Engineer: The target is a Rieske (2Fe-2S) protein from Halobacteriales: MRRRDYAKALATVDGLTAVASLAAPLAGLQRVFEREYTGPVFGDGVPLVDAEGERIREDRLKNGEQITVFPELRPGIERAPTLLVRFPESDYGGDTEMAFTAGGYAAYSKICTHAGCMVANRKGDTWECPCHYGKFDPKSGASVVGGPAPRSLPQLPITVSSDGYLVATGDFEAPVGAGGG

The starting nanobody is: EVQLVESGGGVVQPGRSLRLSCAASGFFISLSIMHWVRQAPGKGLEWIGNIDFLGNTDYNPSLKSLVTISRDDSTNTLYLQMNSLRAEDTAIYYCARESPNDFGYDPLERLDSWGKGTLVTVSS

Here is the predicted structure of the unmutated complex.
């Protein structure tokens, strides 16, 4: 296929559902890449941000509090939602990787390992997925304490940057979501 | 500042359809769980449904066949499509953001930011 024929094929493929400009095919392609992104969710030095796009200062949460956070670099990808919680360091049990925590903060994927629902409920200090009632203990590595989930929510390694914000030091320790385990 | 502004309400005949909009600012709707809630005259709040980060929807079982929630991330706008409207659907309709900090079993307990609402009146 010649370059001219390739350009015509691209234009005709998009002409029924998008504007007939070159910008429309490129915009559609960008959306496909975002939905199909399979690379790392976080990486070393990637800041955690909230739904307002604000980086998380080290004093953001009191003990017992939590917030949903996202990777600043790619906050909108499907594997991004992350539960950030803070407890006294002495509250964490052996299944929590303490090298992945900072100042009582621990971070875990929000995506349930059973069927990929959002872990949206909390009773006391226990998280619960509403779809099939998988239960996880954030003080013990987000390990399964009830229901059908086959494995813990993956933990994210975090630290405090030199300017006082929470950043990842790598990606999640295990595959995010259903399957992988 | 988190703001939610509903629009698209008004007087509509029974049996018709209506689409409500909720314009969000101060946060990314794509990074939030968003809800629709209504309040009929003299009644309590009634949860309609939500849409999560992945676009999955969940609905009040009594309304599931009549409503559809969607969103447009590029315009930061939430939508509620209502079909086959009845007089009992007359209500103020609110959009709301689920709290990023608090979780509960009752959907209404999880909502921390609300719009001012848009009135829908179903009458002939």
């Amino acid at each position: 296929m010649r370059r001219r024929d390739y350009a015509k094929a691209l234009a005709t493929v998009d002409g029924l559902t998008a504007v007939a400009s070159l910008a429309a095919p490129l915009a559609g392609l960008q959306r496909v890449f975002e939905r199909e992104y399979t690379g790392p969710v976080f990486g070393d030095g990637v800041p955690l941000v909230d739904a307002e796009g604000e980086r998380i200062r080290e004093d953001r949460l009191k003990n017992g509090e939590q917030i949903t956070v996202f990777p600043e670099l790619r906050p909108g990808i499907e594997r991004a939602p992350t539960l950030l919680v803070r407890f006294p360091e002495s509250d964490y049990g052996g299944d929590t990787e303490m090298a992945f925590t900072a100042g009582g903060y621990a971070a875990y994927s929000k995506i349930c390992t059973h069927a990929g629902c959002m872990v949206a409920n909390r009773k006391g200090d226990t998280w619960e997925c509403p779809c099939h009632y998988g239960k996880f203990d954030p003080k013990s590595g987000a390990s399964v304490v009830g229901g059908p989930a086959p494995r813990s929510l993956p933990q994210l390694p975090i630290t405090v940057s030199s300017d006082g914000y929470l950043v990842a030091t790598g990606d999640f320790e295990a595959p995010v979501g259903a399957g992988g385990g | 500042e988190v703001q939610l502004v509903e629009s698209g309400g008004g007087v509509v005949q029974p049996g018709r359809s209506l689409r409500l909009s909720c314009a969000a600012s101060g946060f990314f709707i794509s990074l939030s769980i968003m809800h629709w809630v209504r309040q009929a005259p003299g009644k309590g709040l009634e949860w309609i449904g939500n849409i999560d980060f992945l676009g999955n929807t969940d609905y009040n079982p009594s309304l599931k066949s009549l409503v559809t929630i969607s969103r447009d991330d590029s315009t930061n706008t939430l939508y509620l499509q209502m079909n086959s409207l009845r007089a009992e659907d007359t209500a103020i309709y609110y959009c709301a953001r689920e709290s990023p900090n608090d979780f509960g079993y009752d959907p209404l307990e999880r909502l921390d930011s609300w719009g001012k609402g848009t009135l829908v009146t179903v009458s002939s």

Where do they meet?

Analyst: The nanobody's CDR1 loop lies against target Ala51, Glu52, Phe70 and Pro75. CDR2 covers target Pro81, Lys110 and Met118, while CDR3 reaches target Thr68, Asn121 and Glu128. Numbering is sequential along each chain, without an antibody scheme. All structures and binding effects here are computed, not measured.

Engineer: What comes of arginine in place of Phe53 in CDR2 and valine in place of Tyr105 in CDR3?

Analyst: That mutant is inferior by the score, so the start remains the working design. Arg53 hydrogen-bonds to the target backbone but gives up packing on target Lys110 and Met118. Val105 loses tyrosine's hydrogen bond to target Glu128, and the pose shifts.

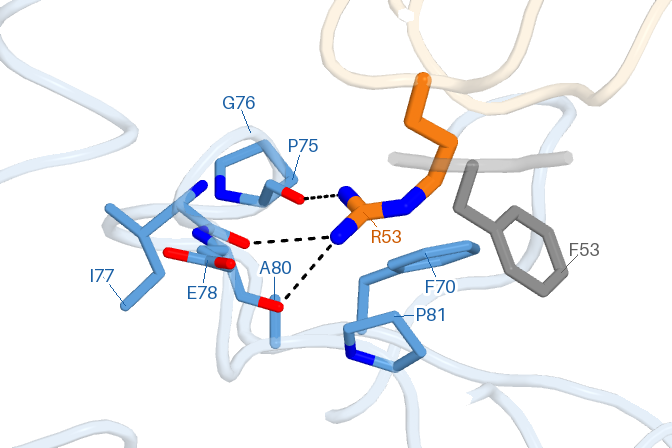
Arginine (orange) in place of Phe53 (gray), with target residues including Phe70, Pro75 and Pro81 in blue. In every panel, a dashed line is a polar contact in that particular model; the discussion ignores those that don't recur across predictions.

Engineer: And proline in place of Phe28 with phenylalanine in place of Leu31, both in CDR1?

Analyst: The pair is predicted to be very harmful. No reliable pose emerges. Phe28 had a backbone hydrogen bond with target Ala51, which proline may disrupt, and a ring may crowd Leu31's spot among target Ala51, Phe70 and Pro75.

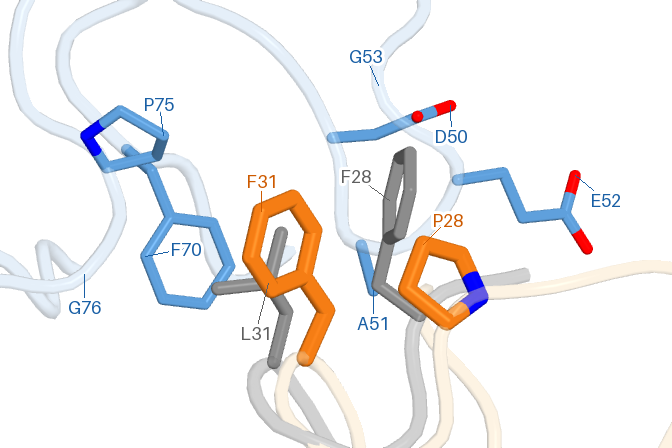
Proline and phenylalanine in place of Phe28 and Leu31, with target Ala51, Phe70 and Pro75.

Engineer: What about arginine in place of Ser30 in CDR1 and tyrosine in place of Phe53?

Analyst: This mutant is predicted to bind more tightly and becomes the working design. Ser30 had no lasting contact; in a shifted pose, Arg30 forms a salt bridge with target Glu34. Tyr53 keeps the ring's packing and adds a hydrogen bond to target Lys110. Either swap could account for the gain.

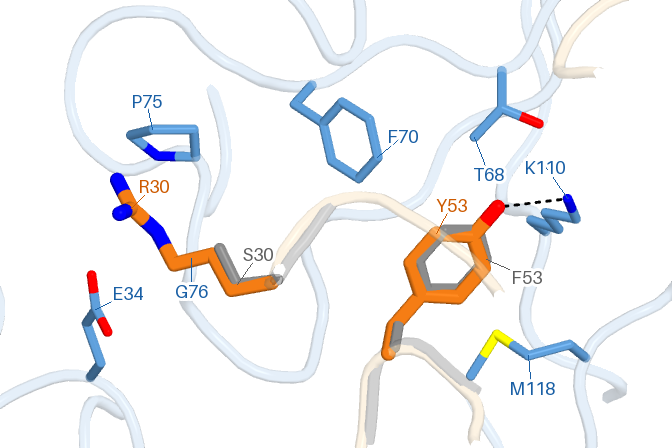
Arginine and tyrosine in place of Ser30 and Phe53, with target Glu34, Phe70 and Lys110.

Engineer: Methionine in place of both Leu54 in CDR2 and Asn101 in CDR3, plus leucine in place of Phe103?

Analyst: It is superior by the score, and all three swaps carry forward. Phe103 rested only on target Arg122; Leu103 also meets target Gln66, Ala120 and Asn121, and its backbone hydrogen-bonds with that of Arg122. Met101 packs against target Ile67, a hydrophobic side chain that asparagine only grazed. Met54 trades contact with target Met118 for a backbone hydrogen bond to target Arg35.

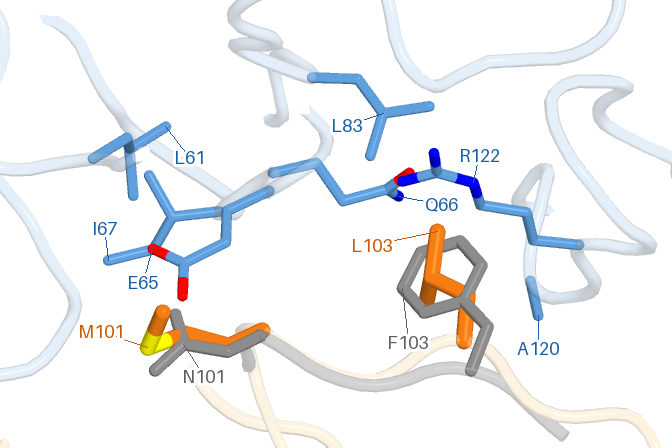
Methionine and leucine in place of Asn101 and Phe103, with target Gln66, Ile67 and Arg122.

Engineer: Isoleucine in place of Leu31, aspartate in place of Met101 and alanine in place of Tyr105?

Analyst: Predicted binding is far weaker. Without a dependable pose, I can only infer why: isoleucine's shape may fit poorly, charged aspartate is an unlikely partner for target Ile67, and alanine cannot replace tyrosine's bond to target Glu128.

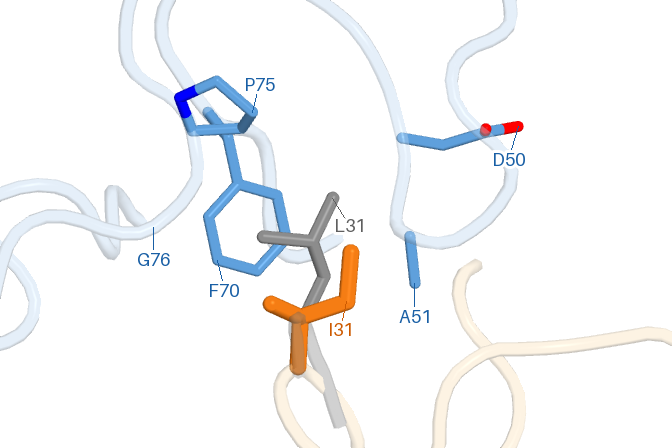
Isoleucine in place of Leu31, with target Ala51, Phe70 and Pro75.

Engineer: How about isoleucine in place of Leu103 and arginine in place of Tyr105?

Analyst: They are predicted to be harmless but bring no gain, so the working design stays. Ile103 loses leucine's contacts, while Arg105 turns the hydrogen bond with target Glu128 into a salt bridge. Binder Met101 spreads onto target Glu65 and Gln66, and binder Asp102 bonds to target Thr68, perhaps compensating.

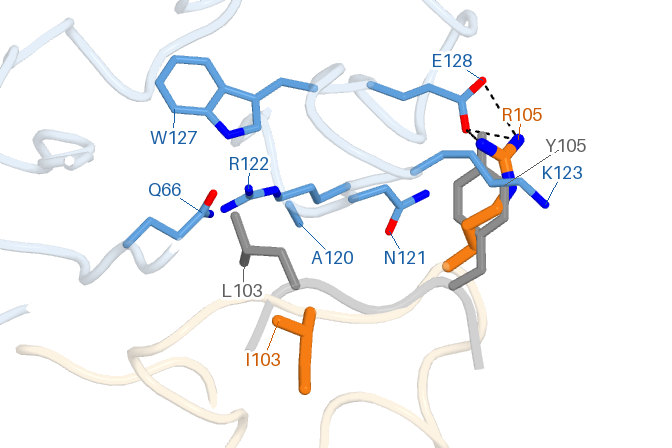
Isoleucine and arginine in place of Leu103 and Tyr105, with target Asn121, Lys123 and Glu128.

Engineer: Glutamate in place of Arg30, asparagine in place of Tyr53 and leucine in place of CDR3's Pro100?

Analyst: By the score, that is far inferior. Glu30 pairs with target Arg31 instead of Glu34, Asn53 loses the bond to target Lys110, and Leu100 loses the backbone bond with target Thr68. The altered pose also brings binder Arg71 near target Arg35, where like charges may repel.

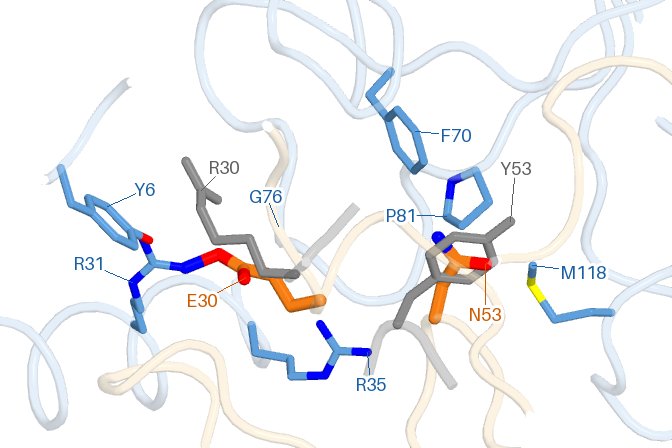
Glutamate and asparagine in place of Arg30 and Tyr53, with target Arg31, Phe70 and Met118.

Engineer: Lysine in place of CDR1's Gly26, tryptophan in place of Tyr53 and glutamine in place of Pro100?

Analyst: This mutant is predicted to bind much more weakly. Lys26, like glycine, only brushes target Glu52, and Gln100 actually gains contacts. Trp53 still packs but lacks the hydrogen bond to target Lys110. The pose moves and binder Leu103 loses much of its packing, so added bulk may be unseating the loops.

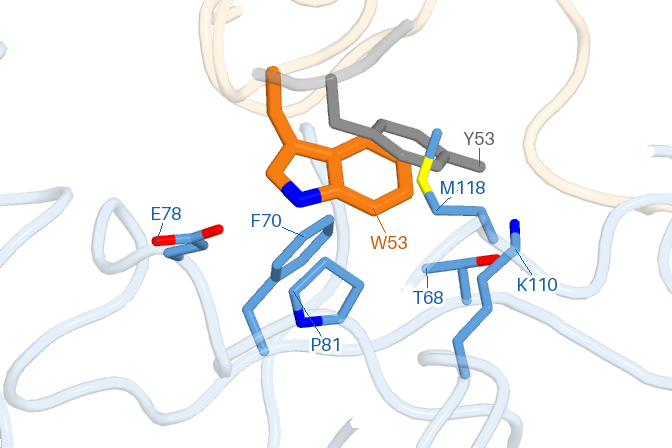
Tryptophan in place of Tyr53, with target Phe70, Lys110 and Met118.

Engineer: Glutamate in place of Tyr53, with tyrosine in place of Arg97 in CDR3?

Analyst: Together they are predicted to be very harmful. Glu53 gains a salt bridge with target Lys110 but leaves target Met118, while Tyr97 forfeits the salt bridge to target Glu52. Binder Leu103 again loses packing as the pose shifts. The new charge pair apparently cannot cover these losses.

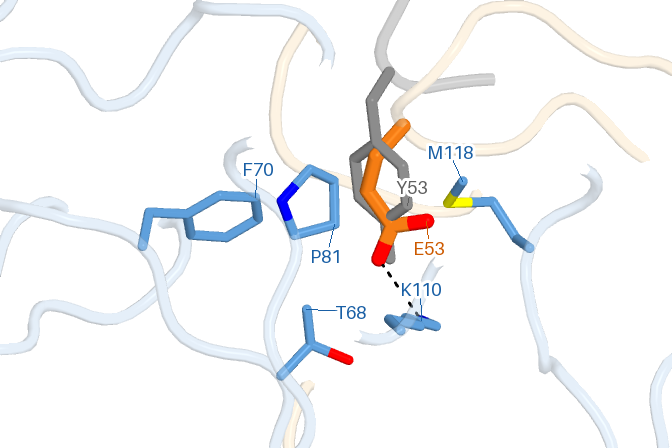
Glutamate in place of Tyr53, with target Phe70, Pro81 and Lys110.

Engineer: Within CDR3, serine in place of Arg97 and tyrosine in place of both Glu98 and Arg110?

Analyst: The result is greatly inferior by the score, with no trustworthy pose. Glu98 only skimmed target Ala120, and Arg110 hydrogen-bonded to target Asn121. Removing the charge opposite target Glu52 is a plausible cause, though the new rings may also interfere.

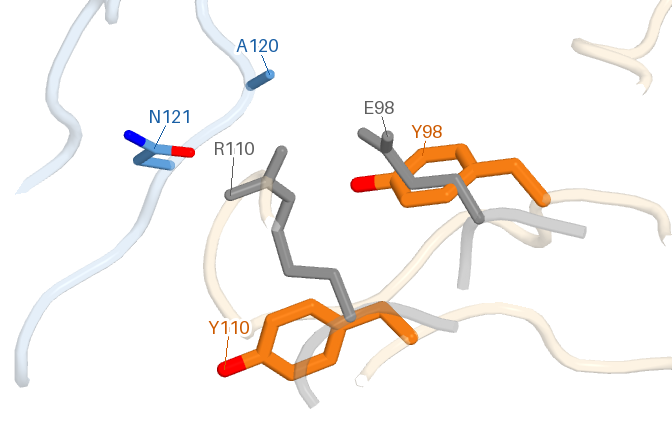
Tyrosine in place of both Glu98 and Arg110, with target Ala120 and Asn121.

Engineer: Histidine in place of Phe28, tyrosine in place of Leu31 and arginine in place of Met54?

Analyst: Much weaker binding is predicted. Arginine might seem suited to target Glu78, which Met54 touches, but the nanobody cannot be placed with confidence. The more polar CDR1 side chains may disturb packing around target Ala51.

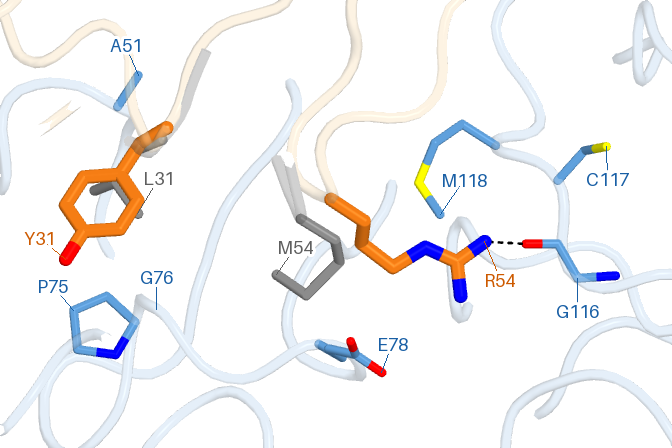
Tyrosine and arginine in place of Leu31 and Met54, with target Ala51, Pro75 and Glu78.

Engineer: What does isoleucine in place of Leu103 do alone?

Analyst: It is about level by the score, and leucine stays. Ile103 retains only a faint touch on target Arg122, while binder Met101 gains target Glu65. Leucine's broad packing therefore seems dispensable here, and its loss alone is unlikely to explain the earlier setbacks.

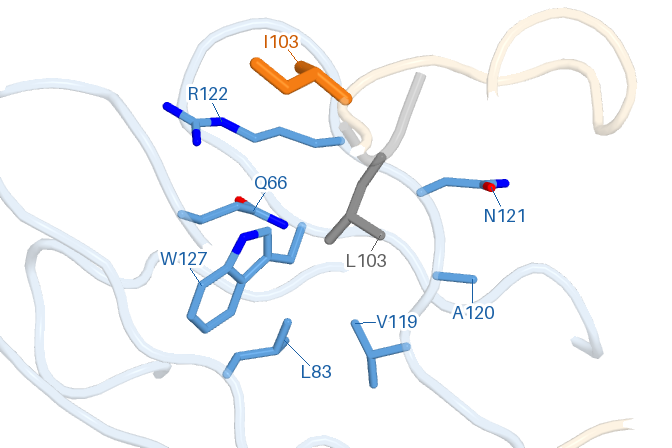
Isoleucine in place of Leu103, with target Gln66, Ala120 and Arg122.

Engineer: Tyrosine in place of CDR1's Phe27, valine in place of Leu31 and glycine in place of Pro100?

Analyst: That combination is predicted to be severely harmful. Phe27 lay against target Glu52, but no credible pose shows what tyrosine does. Valine may underfill leucine's spot, and glycine may loosen the backbone that pairs with target Thr68.

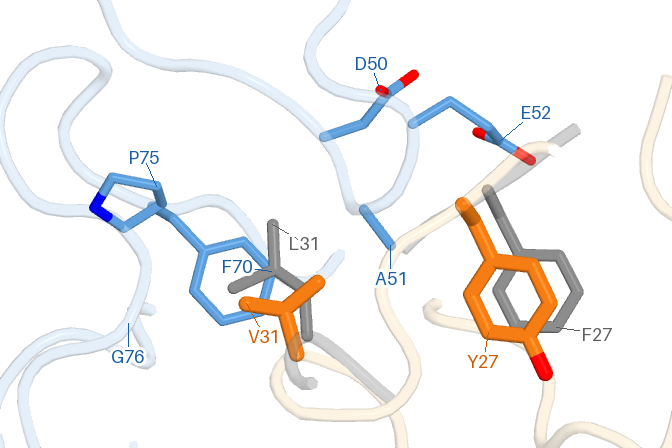
Tyrosine and valine in place of Phe27 and Leu31, with target Ala51, Glu52 and Phe70.

Engineer: And histidine in place of the binder's Arg110?

Analyst: This swap is predicted to be helpful and joins the working design. His110 drops the hydrogen bond to target Asn121 and makes no persistent contact. However, binder Leu103 now reaches target Leu83 and Trp127, and binder Gly104 pairs backbones with target Ala120. The benefit looks indirect, perhaps from CDR3 settling closer.

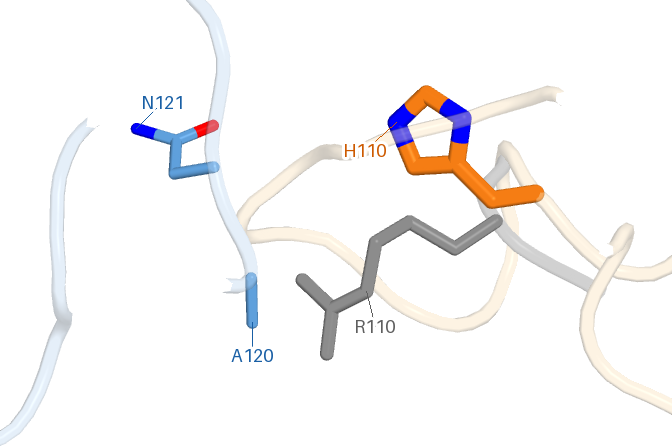
Histidine in place of Arg110, with target Ala120 and Asn121.

Engineer: Valine in place of Leu31, with arginine in place of Asp102 in CDR3?

Analyst: The mutant is predicted to bind far more weakly, and its placement is uncertain. Asp102 scarcely met target Gln66, so suspicion falls on shortening Leu31, although the charge reversal could matter too.

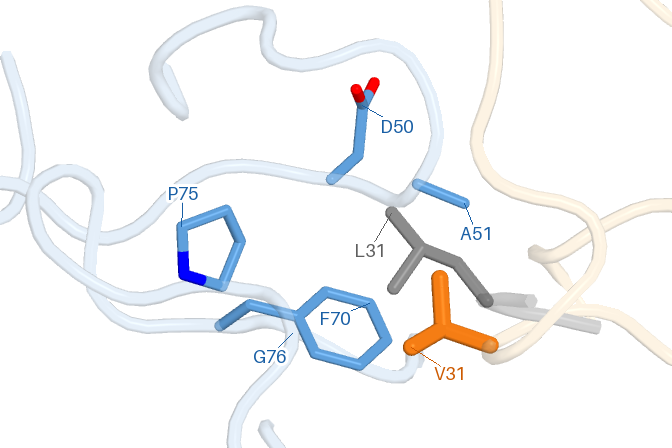
Valine in place of Leu31, with target Ala51, Phe70 and Pro75.

Engineer: Which design comes out best?

Analyst: The one carrying Arg30, Tyr53, Met54, Met101, Leu103 and His110, which has a confidently predicted interface and is far superior to the start by the score: EVQLVESGGGVVQPGRSLRLSCAASGFFIRLSIMHWVRQAPGKGLEWIGNIDYMGNTDYNPSLKSLVTISRDDSTNTLYLQMNSLRAEDTAIYYCARESPMDLGYDPLEHLDSWGKGTLVTVSS

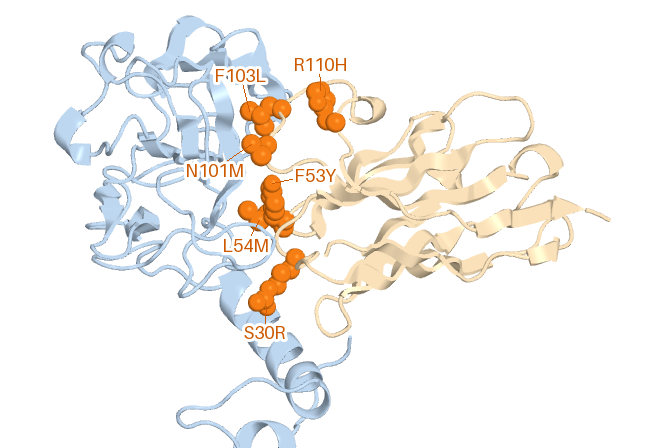
The final complex, with the target pale blue, the binder pale orange and side chains that differ from the start as orange spheres.

Engineer: What does this target want from a binder?

Analyst: The predictions favor leucine at binder position 31, against target Ala51, Phe70 and Pro75; tyrosine at 53, combining ring packing with a hydrogen bond to target Lys110; and arginine at 97, opposite target Glu52. They also favor backbone pairing from binder Phe28, Pro100 and Gly104 to target Ala51, Thr68 and Ala120, respectively.

In CDR3, hydrophobic Met101 and Leu103 suit the target's strands, with isoleucine tolerated at 103. Position 105 appears to want a partner for target Glu128, either tyrosine or arginine, and histidine is preferred to arginine at 110. Binder Arg30's role is less certain, since its salt bridge is absent from the final interface, where framework Asp73 pairs with target Arg31.

The predictions argue against reshaping binder Leu31, replacing Tyr53 or Pro100, or removing Arg97's charge. Those swaps always come with others, so each warning is an inference.